Client: My target is an IraD/Gp25-like domain-containing protein, possibly just one domain of it.

Target sequence: MAKHGDFIGAGWSFPTSVTPAGTIRLITGSEEIDASIRMILSTIPGERVMRPEFGCRMWSLIFAPLTAGTLGQIEQYVREALDRWEPRIDVDRVIAVADQESAEVKIELDYRMRSTNDVRNLVFPFYTIPGEGGVA

Starting minibinder, 80 residues: GPFKELLKLMYKYHSDEEVDDMLREIGEAKNKKEKKEVFQEIAARVFLRMVRKEKLSKKEARKARKEMRKLYNKIQEAID

Here is the predicted structure of the unmutated complex.
Amino acid sequence: MAKHGDFIGAGWSFPTSVTPAGTIRLITGSEEIDASIRMILSTIPGERVMRPEFGCRMWSLIFAPLTAGTLGQIEQYVREALDRWEPRIDVDRVIAVADQESAEVKIELDYRMRSTNDVRNLVFPFYTIPGEGGVA
Amino acid sequence: GPFKELLKLMYKYHSDEEVDDMLREIGEAKNKKEKKEVFQEIAARVFLRMVRKEKLSKKEARKARKEMRKLYNKIQEAID
């Protein structure tokens, strides 16, 4: 099993349209890029023995108090990770938004695919405890 | 103490090889700041692995995060 190559060499695509004979053409790179972004953001640097720098450092903030400063750091780490590990996009905007009810942070990402100049967006959930909420 | 508590969790949720890697990272830290950062990342790895392997609900994960934060804080204070 080529397990350690699954996420690097795995381009997967889904049919979007076309006849049955052409349905298995490579689908847009956008679906592969979406999956790549989600993989980068869900990986903690050091998790991958063969590529210890791969991932996003925002996970070091998972226990940090939920302040404007922490939200800014999350945004910076996300941009740095995507700039380094997903060269097929330009990151237009990264916004970390606190959800008071769930005590979660949602990362709103707007990006542009360099090859097509298509603009896309993605929301990624990031879990923090906002000062254990109202405990303080 | 809090280091032994974290070590138990590391072994519970990671392979021996993964724990060996984490211990090496701790040993490579050159000063208090780096050591704090390494323990921050290790605590995050343990928590996320716990959530994934135990298939915790949101409510359960929130509770587990609170407990991990307590342990994390004790470790940070012990390094100071």

Where does the binder sit?

Consultant: Its third and fourth helices cover a site made largely of loops, where the target's hydrophobic Ile44, Trp59, Ile62 and Phe63 are flanked by its charged Glu47 and Arg57. All structures and binding effects here are computed, not measured.

Client: The first trial changes binder Arg52 to Thr and Arg69 to Lys. Good idea or bad idea?

Consultant: Bad idea; predicted binding drops. Arg52 formed a salt bridge with target Glu47, and Arg69 lay against target Phe63. The variant has no reliable placement, and neither substitution can be blamed alone.

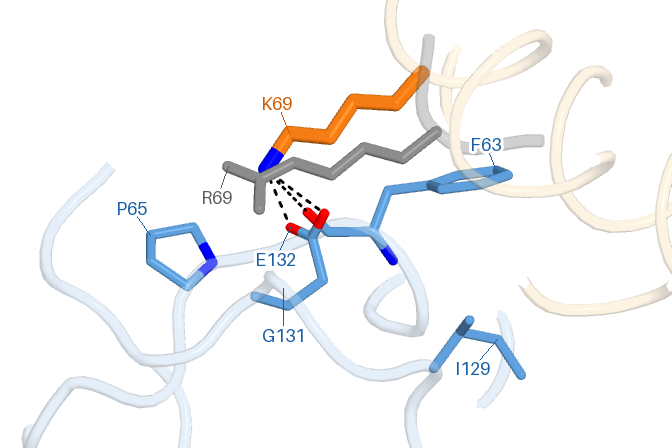
Binder Arg69 to Lys near target Phe63 and Pro65, with the old side chain gray, the new one orange and target residues blue. Throughout, dashed lines are the polar contacts of just the one model drawn; the description keeps to bonds found in a majority of the models.

Client: How would you describe the impact of binder Phe47 to Tyr?

Consultant: Negligible, most likely, so the starting design stays. The ring, now carrying a hydroxyl, still meets target Ile62 but leaves Phe63.

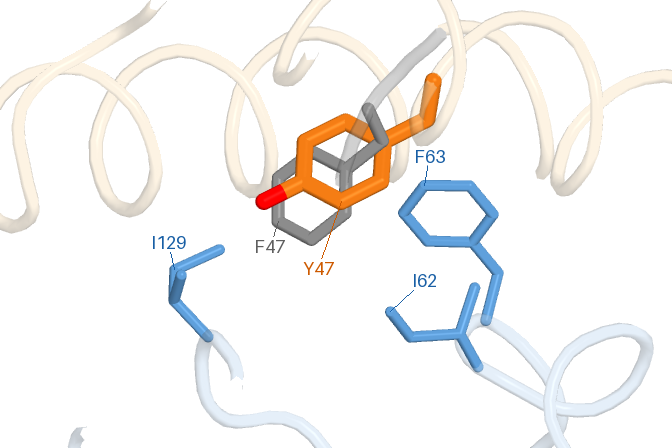
Binder Phe47 to Tyr beside target Ile62 and Phe63.

Client: Would Leu48 to Phe with Arg65 to Asp hurt how this binder sticks?

Consultant: Yes, it's predicted to hurt, so neither is kept. Leu48 touched target Ile44 and Trp59, while Arg65 reached target Phe63, Tyr127 and Thr128. A short, acidic aspartate may not replace that reach, but there is no dependable pose to check.

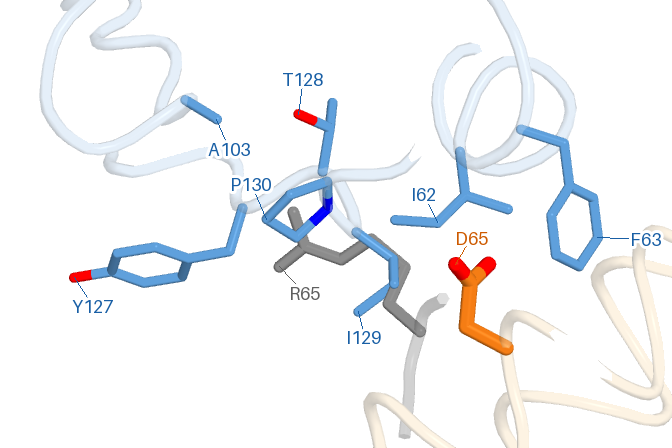
Binder Arg65 to Asp near target Phe63, Tyr127 and Thr128.

Client: Does Arg69 to Gln make the binder stick better?

Consultant: Yes, it improves predicted binding, giving the best design so far. Glutamine keeps the contact with target Phe63, and its amide adds a hydrogen bond to that residue's backbone, which may explain the gain.

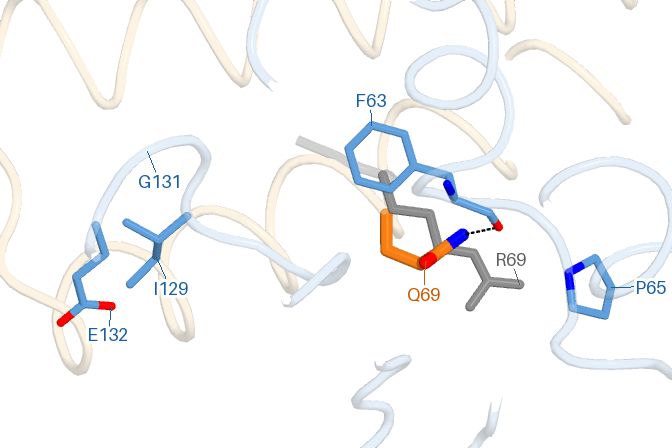
Binder Arg69 to Gln beside target Phe63 and Pro65.

Client: Is the interaction likely to be reinforced by binder Glu25 to Gln and Leu48 to Phe?

Consultant: Yes, likely reinforced, and both carry forward. Phe48 keeps leucine's contacts with target Ile44 and Trp59 and extends to Ile62 and Pro130, plausibly burying more hydrophobic surface. Position 25 has no stable contact before or after, though this trial cannot exclude a contribution from it.

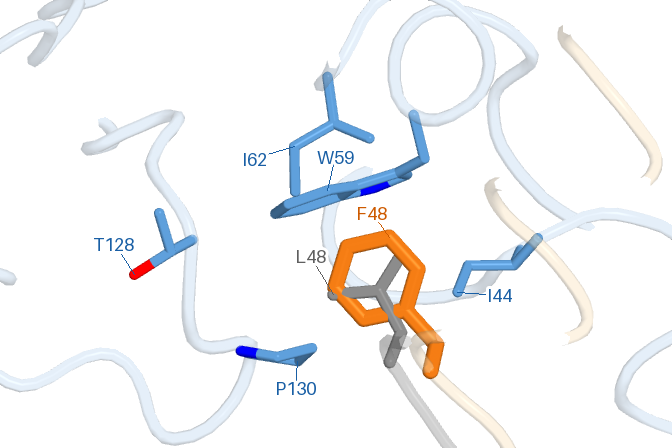
Binder Leu48 to Phe among target Ile44, Trp59, Ile62 and Pro130.

Client: Binder Glu41 to Asn with Arg45 to Ile: good idea or bad?

Consultant: Bad; predicted binding drops sharply. Position 41 trades target Ser60 for Ile44. Arg45 only grazed target Pro45, whereas Ile45 meets target Ile44 and Glu47. However, the binder shifts, and its Ala44, Phe47 and Phe48 each lose a contact, which may outweigh the new packing.

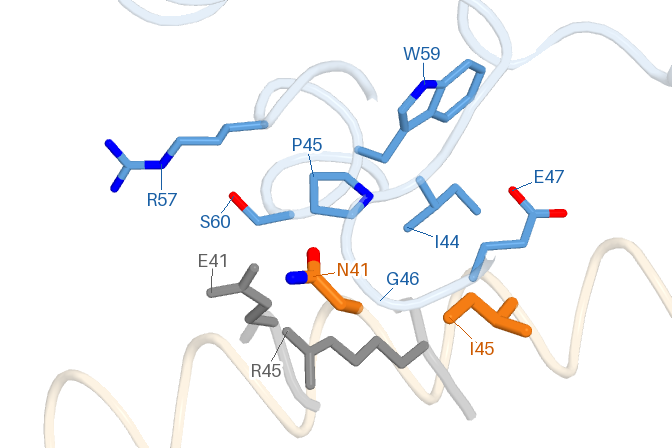
Binder Glu41 to Asn and Arg45 to Ile near target Ile44, Glu47 and Ser60.

Client: What is the impact of binder Glu41 to Leu, with Gln69 back to Arg?

Consultant: Positive, most likely, and both enter the best design so far. Leu41, on helix 3, keeps target Ser60 and adds Ile44 and Pro45, nonpolar partners that suit leucine. Position 69 loses its hydrogen bond but stays against target Phe63. The binder resettles: its Glu37 forms a salt bridge with target Arg57, and its Arg45 meets target Ile44 and hydrogen-bonds to the Gly46 backbone.

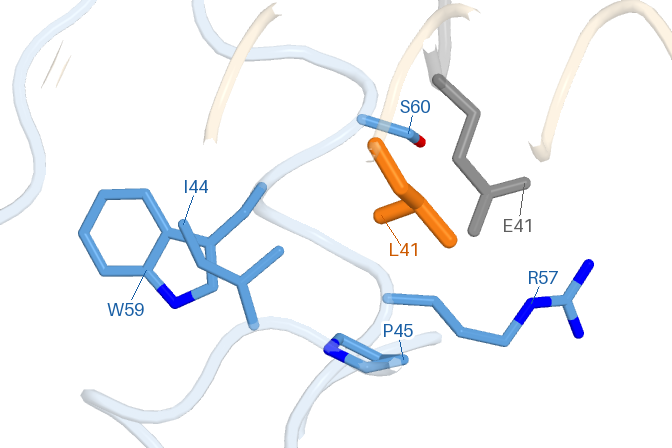
Binder Glu41 to Leu beside target Ile44, Pro45 and Ser60.

Client: Would binder Leu41 to Val and Arg45 to His hurt?

Consultant: Yes, they're predicted to hurt badly. In a shifted pose, Val41 merely brushes target Ser60. His45 keeps target Ile44 and bonds to the Pro45 backbone, but gives up Gly46 and Glu47. Both replacements are shorter, so lost reach is a plausible cause.

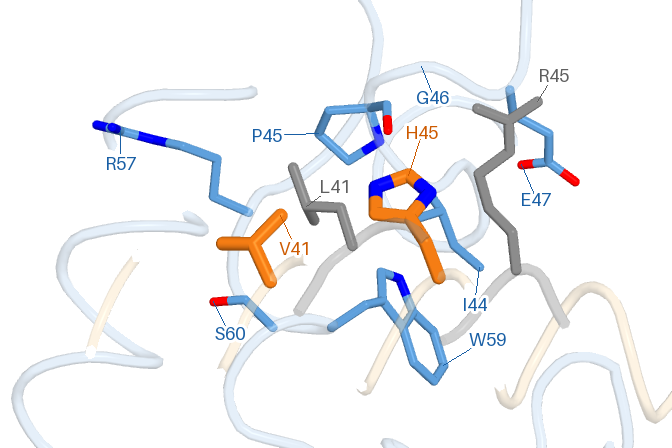
Binder Leu41 to Val and Arg45 to His near target Ile44, Pro45, Gly46 and Ser60.

Client: Does Leu41 to Glu alone make the binder stick better?

Consultant: No, it makes predicted binding far worse. Glu41 finds no lasting partner and the binder moves. Its Arg52 regains target Glu47, but its Glu37 loses target Arg57, and its Arg45 loses target Ile44 and the Gly46 bond. This isolates leucine's value: its nonpolar packing seems to hold the neighboring contacts in place.

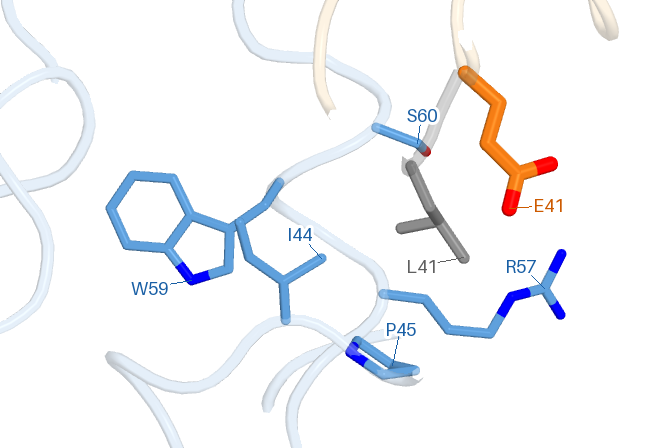
Binder Leu41 to Glu near target Ile44, Pro45 and Ser60.

Client: Are binder Gln25 to His and Arg45 to Asn likely to reinforce the interaction?

Consultant: No, they're expected to undermine it severely. Gln25 lightly touched target Gly46, while Arg45 lay along target Ile44, Gly46 and Glu47. Asparagine may be too short for that role, but no trustworthy pose emerges, and either substitution could be responsible.

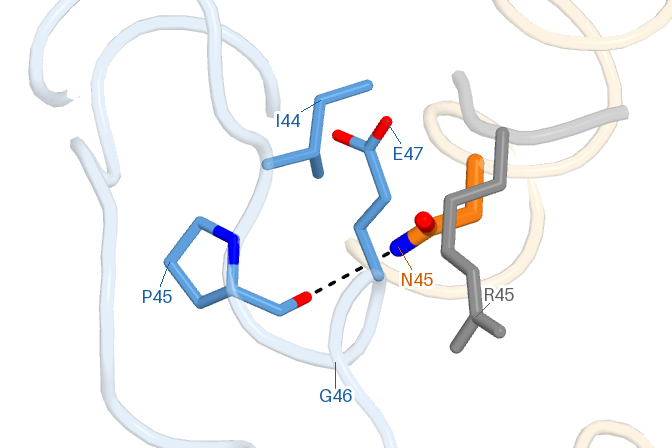
Binder Arg45 to Asn near target Ile44, Gly46 and Glu47.

Client: Binder Phe47 to Tyr with Val51 to Ile: good idea or bad?

Consultant: Good; predicted affinity rises, and both are kept. Either ring at 47 rests on target Phe63, while the larger Ile51 reaches target Pro130, which valine did not. That suggests isoleucine helps, although tyrosine's neutral result came in an earlier design.

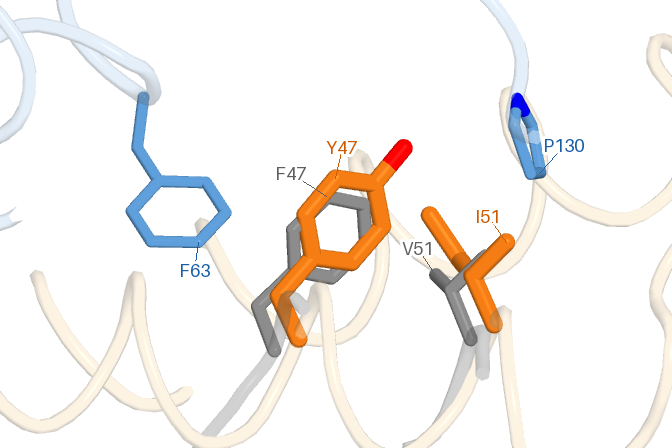
Binder Phe47 to Tyr and Val51 to Ile beside target Phe63 and Pro130.

Client: How would you describe the impact of binder Gln25 to Glu?

Consultant: Strongly negative, most likely. By now Gln25, on helix 2, hydrogen-bonds to the backbone of target Gly46, which glutamate hardly touches. The two are similar in size, but a carboxylate cannot donate a hydrogen bond as an amide can, a probable reason for the loss.

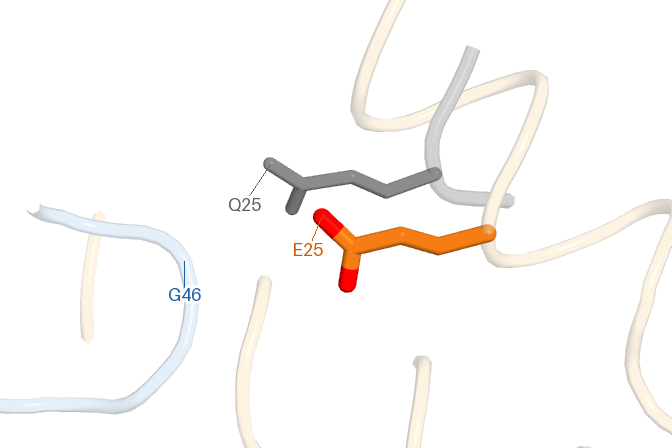
Binder Gln25 to Glu beside target Gly46.

Client: Would binder Glu37 to Arg and Arg52 to Asn hurt?

Consultant: Yes, a large loss is predicted. The salt bridge from Glu37 to target Arg57 disappears, Arg37 finds no partner, and the pose changes. Position 52 has no stable contact either way, so charge reversal near Arg57 is the likelier cause, though it isn't isolated.

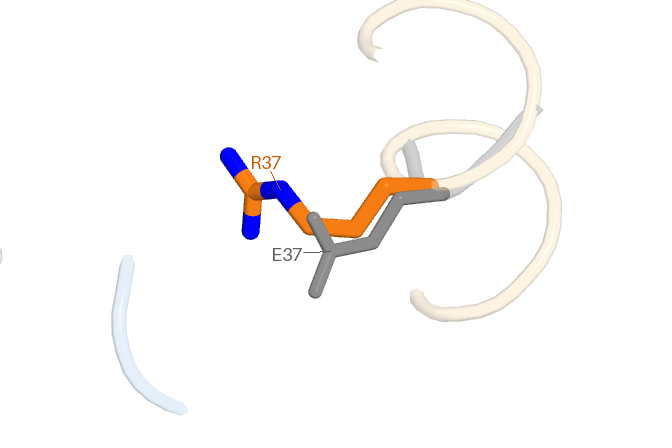
Binder Glu37 to Arg, with the old binder laid onto the new pose and no target residue close enough to draw.

Client: Do Gln40 to Lys and Lys58 to Leu make the binder stick better?

Consultant: No, predicted binding stays roughly where it was, and neither is adopted. Position 40 still touches target Ser60, and position 58 target Ile129, so these contacts appear to tolerate different chemistry.

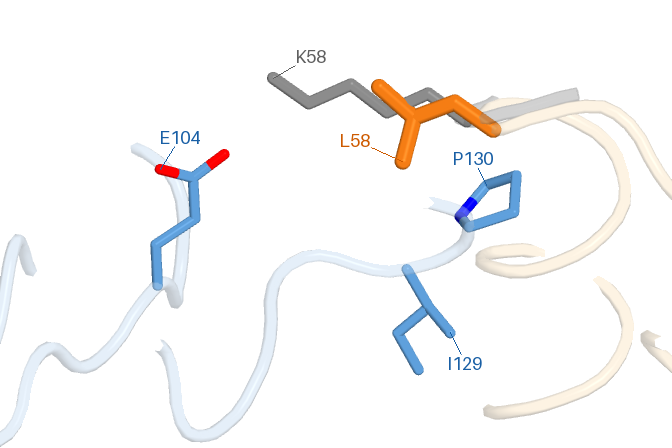
Binder Lys58 to Leu near target Glu104, Ile129 and Pro130.

Client: Is the interaction likely to be reinforced by binder Asp21 to Pro and Arg52 to Ser?

Consultant: No, likely undermined. Position 21 loses its faint touch on target Gly46 and Val49, and position 52 remains unengaged. Elsewhere, contacts with target Trp59, Ile129 and the Phe63 backbone are lost. Proline might disturb helix 2, but the local contacts don't explain the result.

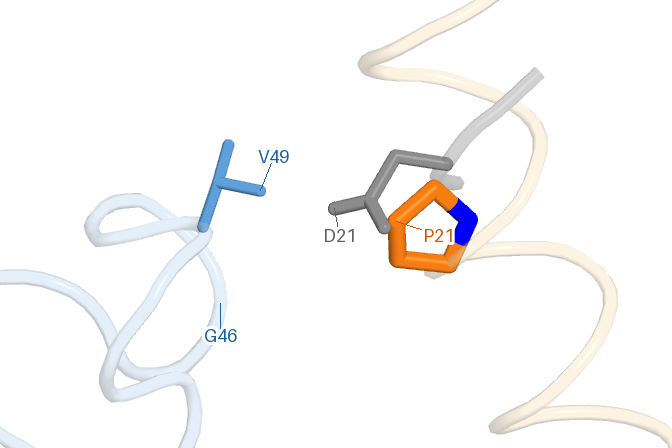
Binder Asp21 to Pro near target Gly46 and Val49.

Client: Binder Arg45 to Lys with Phe48 to Ala: good idea or bad?

Consultant: Bad; predicted binding falls steeply, leaving no credible pose. Lysine keeps the charge but lacks the branched hydrogen-bonding head of arginine, which engaged target Gly46. Alanine removes the ring that covered target Trp59 and Ile62. Either loss could matter.

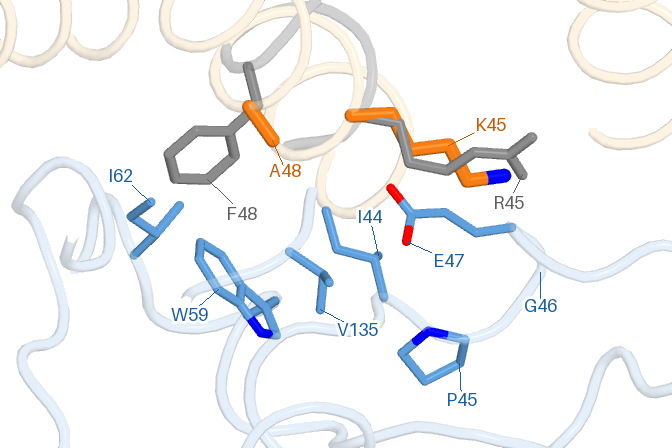
Binder Arg45 to Lys and Phe48 to Ala near target Gly46, Trp59 and Ile62.

Client: What is the impact of binder Gln25 to Ala and Leu41 to Asp?

Consultant: Very negative, most likely. Ala25 loses the bond to target Gly46, and Asp41 leaves target Ile44, Pro45 and Trp59, only skimming Ser60. The binder shifts and its salt bridge to target Arg57 breaks, echoing the trial with glutamate at 41.

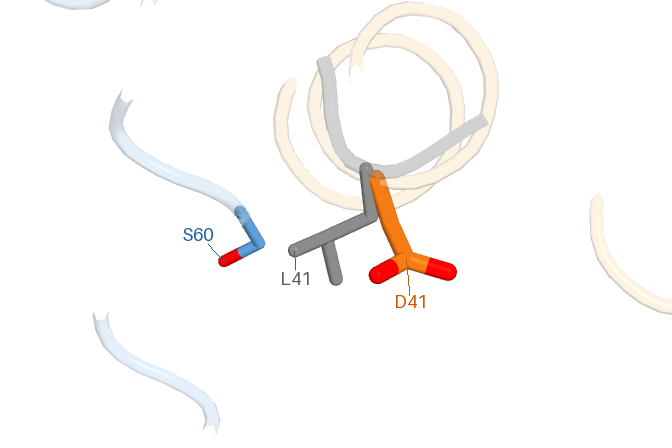
Binder Leu41 to Asp near target Ser60, with the old binder laid onto the new pose.

Client: Would binder Ala43 to Met and Tyr72 to Glu hurt?

Consultant: No, they're predicted to help, actually, and both are kept. Each position touches target Phe63 before and after. Elsewhere, binder Asp21 settles against target Val49, and binder Tyr47 gains target Ile62 and a hydrogen bond to the Thr128 backbone. Flexible methionine may fit around the Phe63 ring better than alanine, but the credit can't be divided.

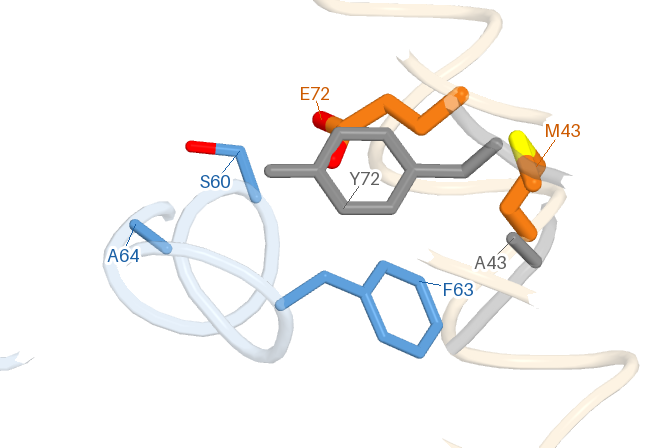
Binder Ala43 to Met and Tyr72 to Glu near target Ser60, Phe63 and Ala64.

Client: Which design is best overall?

Consultant: That one, which has a confidently modeled interface and is predicted to bind far better than the start. It carries Glu25 to Gln, Glu41 to Leu, Ala43 to Met, Phe47 to Tyr, Leu48 to Phe, Val51 to Ile and Tyr72 to Glu.

Final sequence: GPFKELLKLMYKYHSDEEVDDMLRQIGEAKNKKEKKEVFQLIMARVYFRMIRKEKLSKKEARKARKEMRKLENKIQEAID

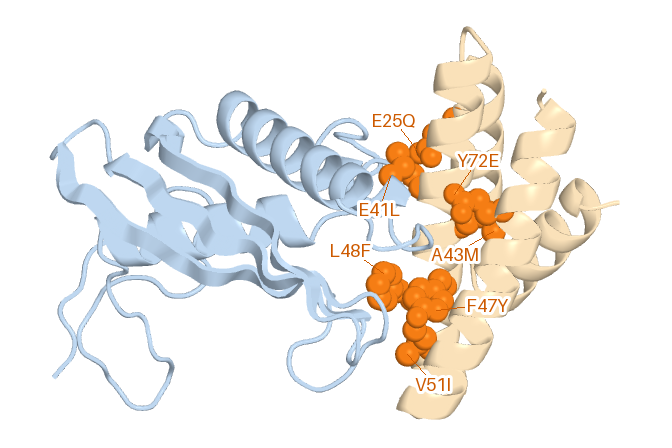
The whole final complex, with the target pale blue, the binder pale orange and side chains that differ from the start as orange spheres.

Client: So what does this target want from a binder?

Consultant: The predictions most clearly favor leucine at binder position 41, against target Ile44, Pro45, Trp59 and Ser60, and glutamine at 25, bonding to the target's Gly46 backbone. Paired substitutions also support a long arginine at 45 for that same loop, and an acidic residue at 37 opposite target Arg57.

With less certainty about individual credit, they favor aromatic rings at binder 47 and 48 and isoleucine at 51, together covering target Trp59, Ile62 and Pro130. Binder Met43, Tyr47, Arg65, Met68, Arg69 and Glu72 surround target Phe63; glutamine at 69 also looked favorable in an earlier design.

They argue against acidic residues at binder 25 or 41 and, from paired trials only, against a positive charge at 37, proline at 21, and shortened side chains at 45, 48 or 65.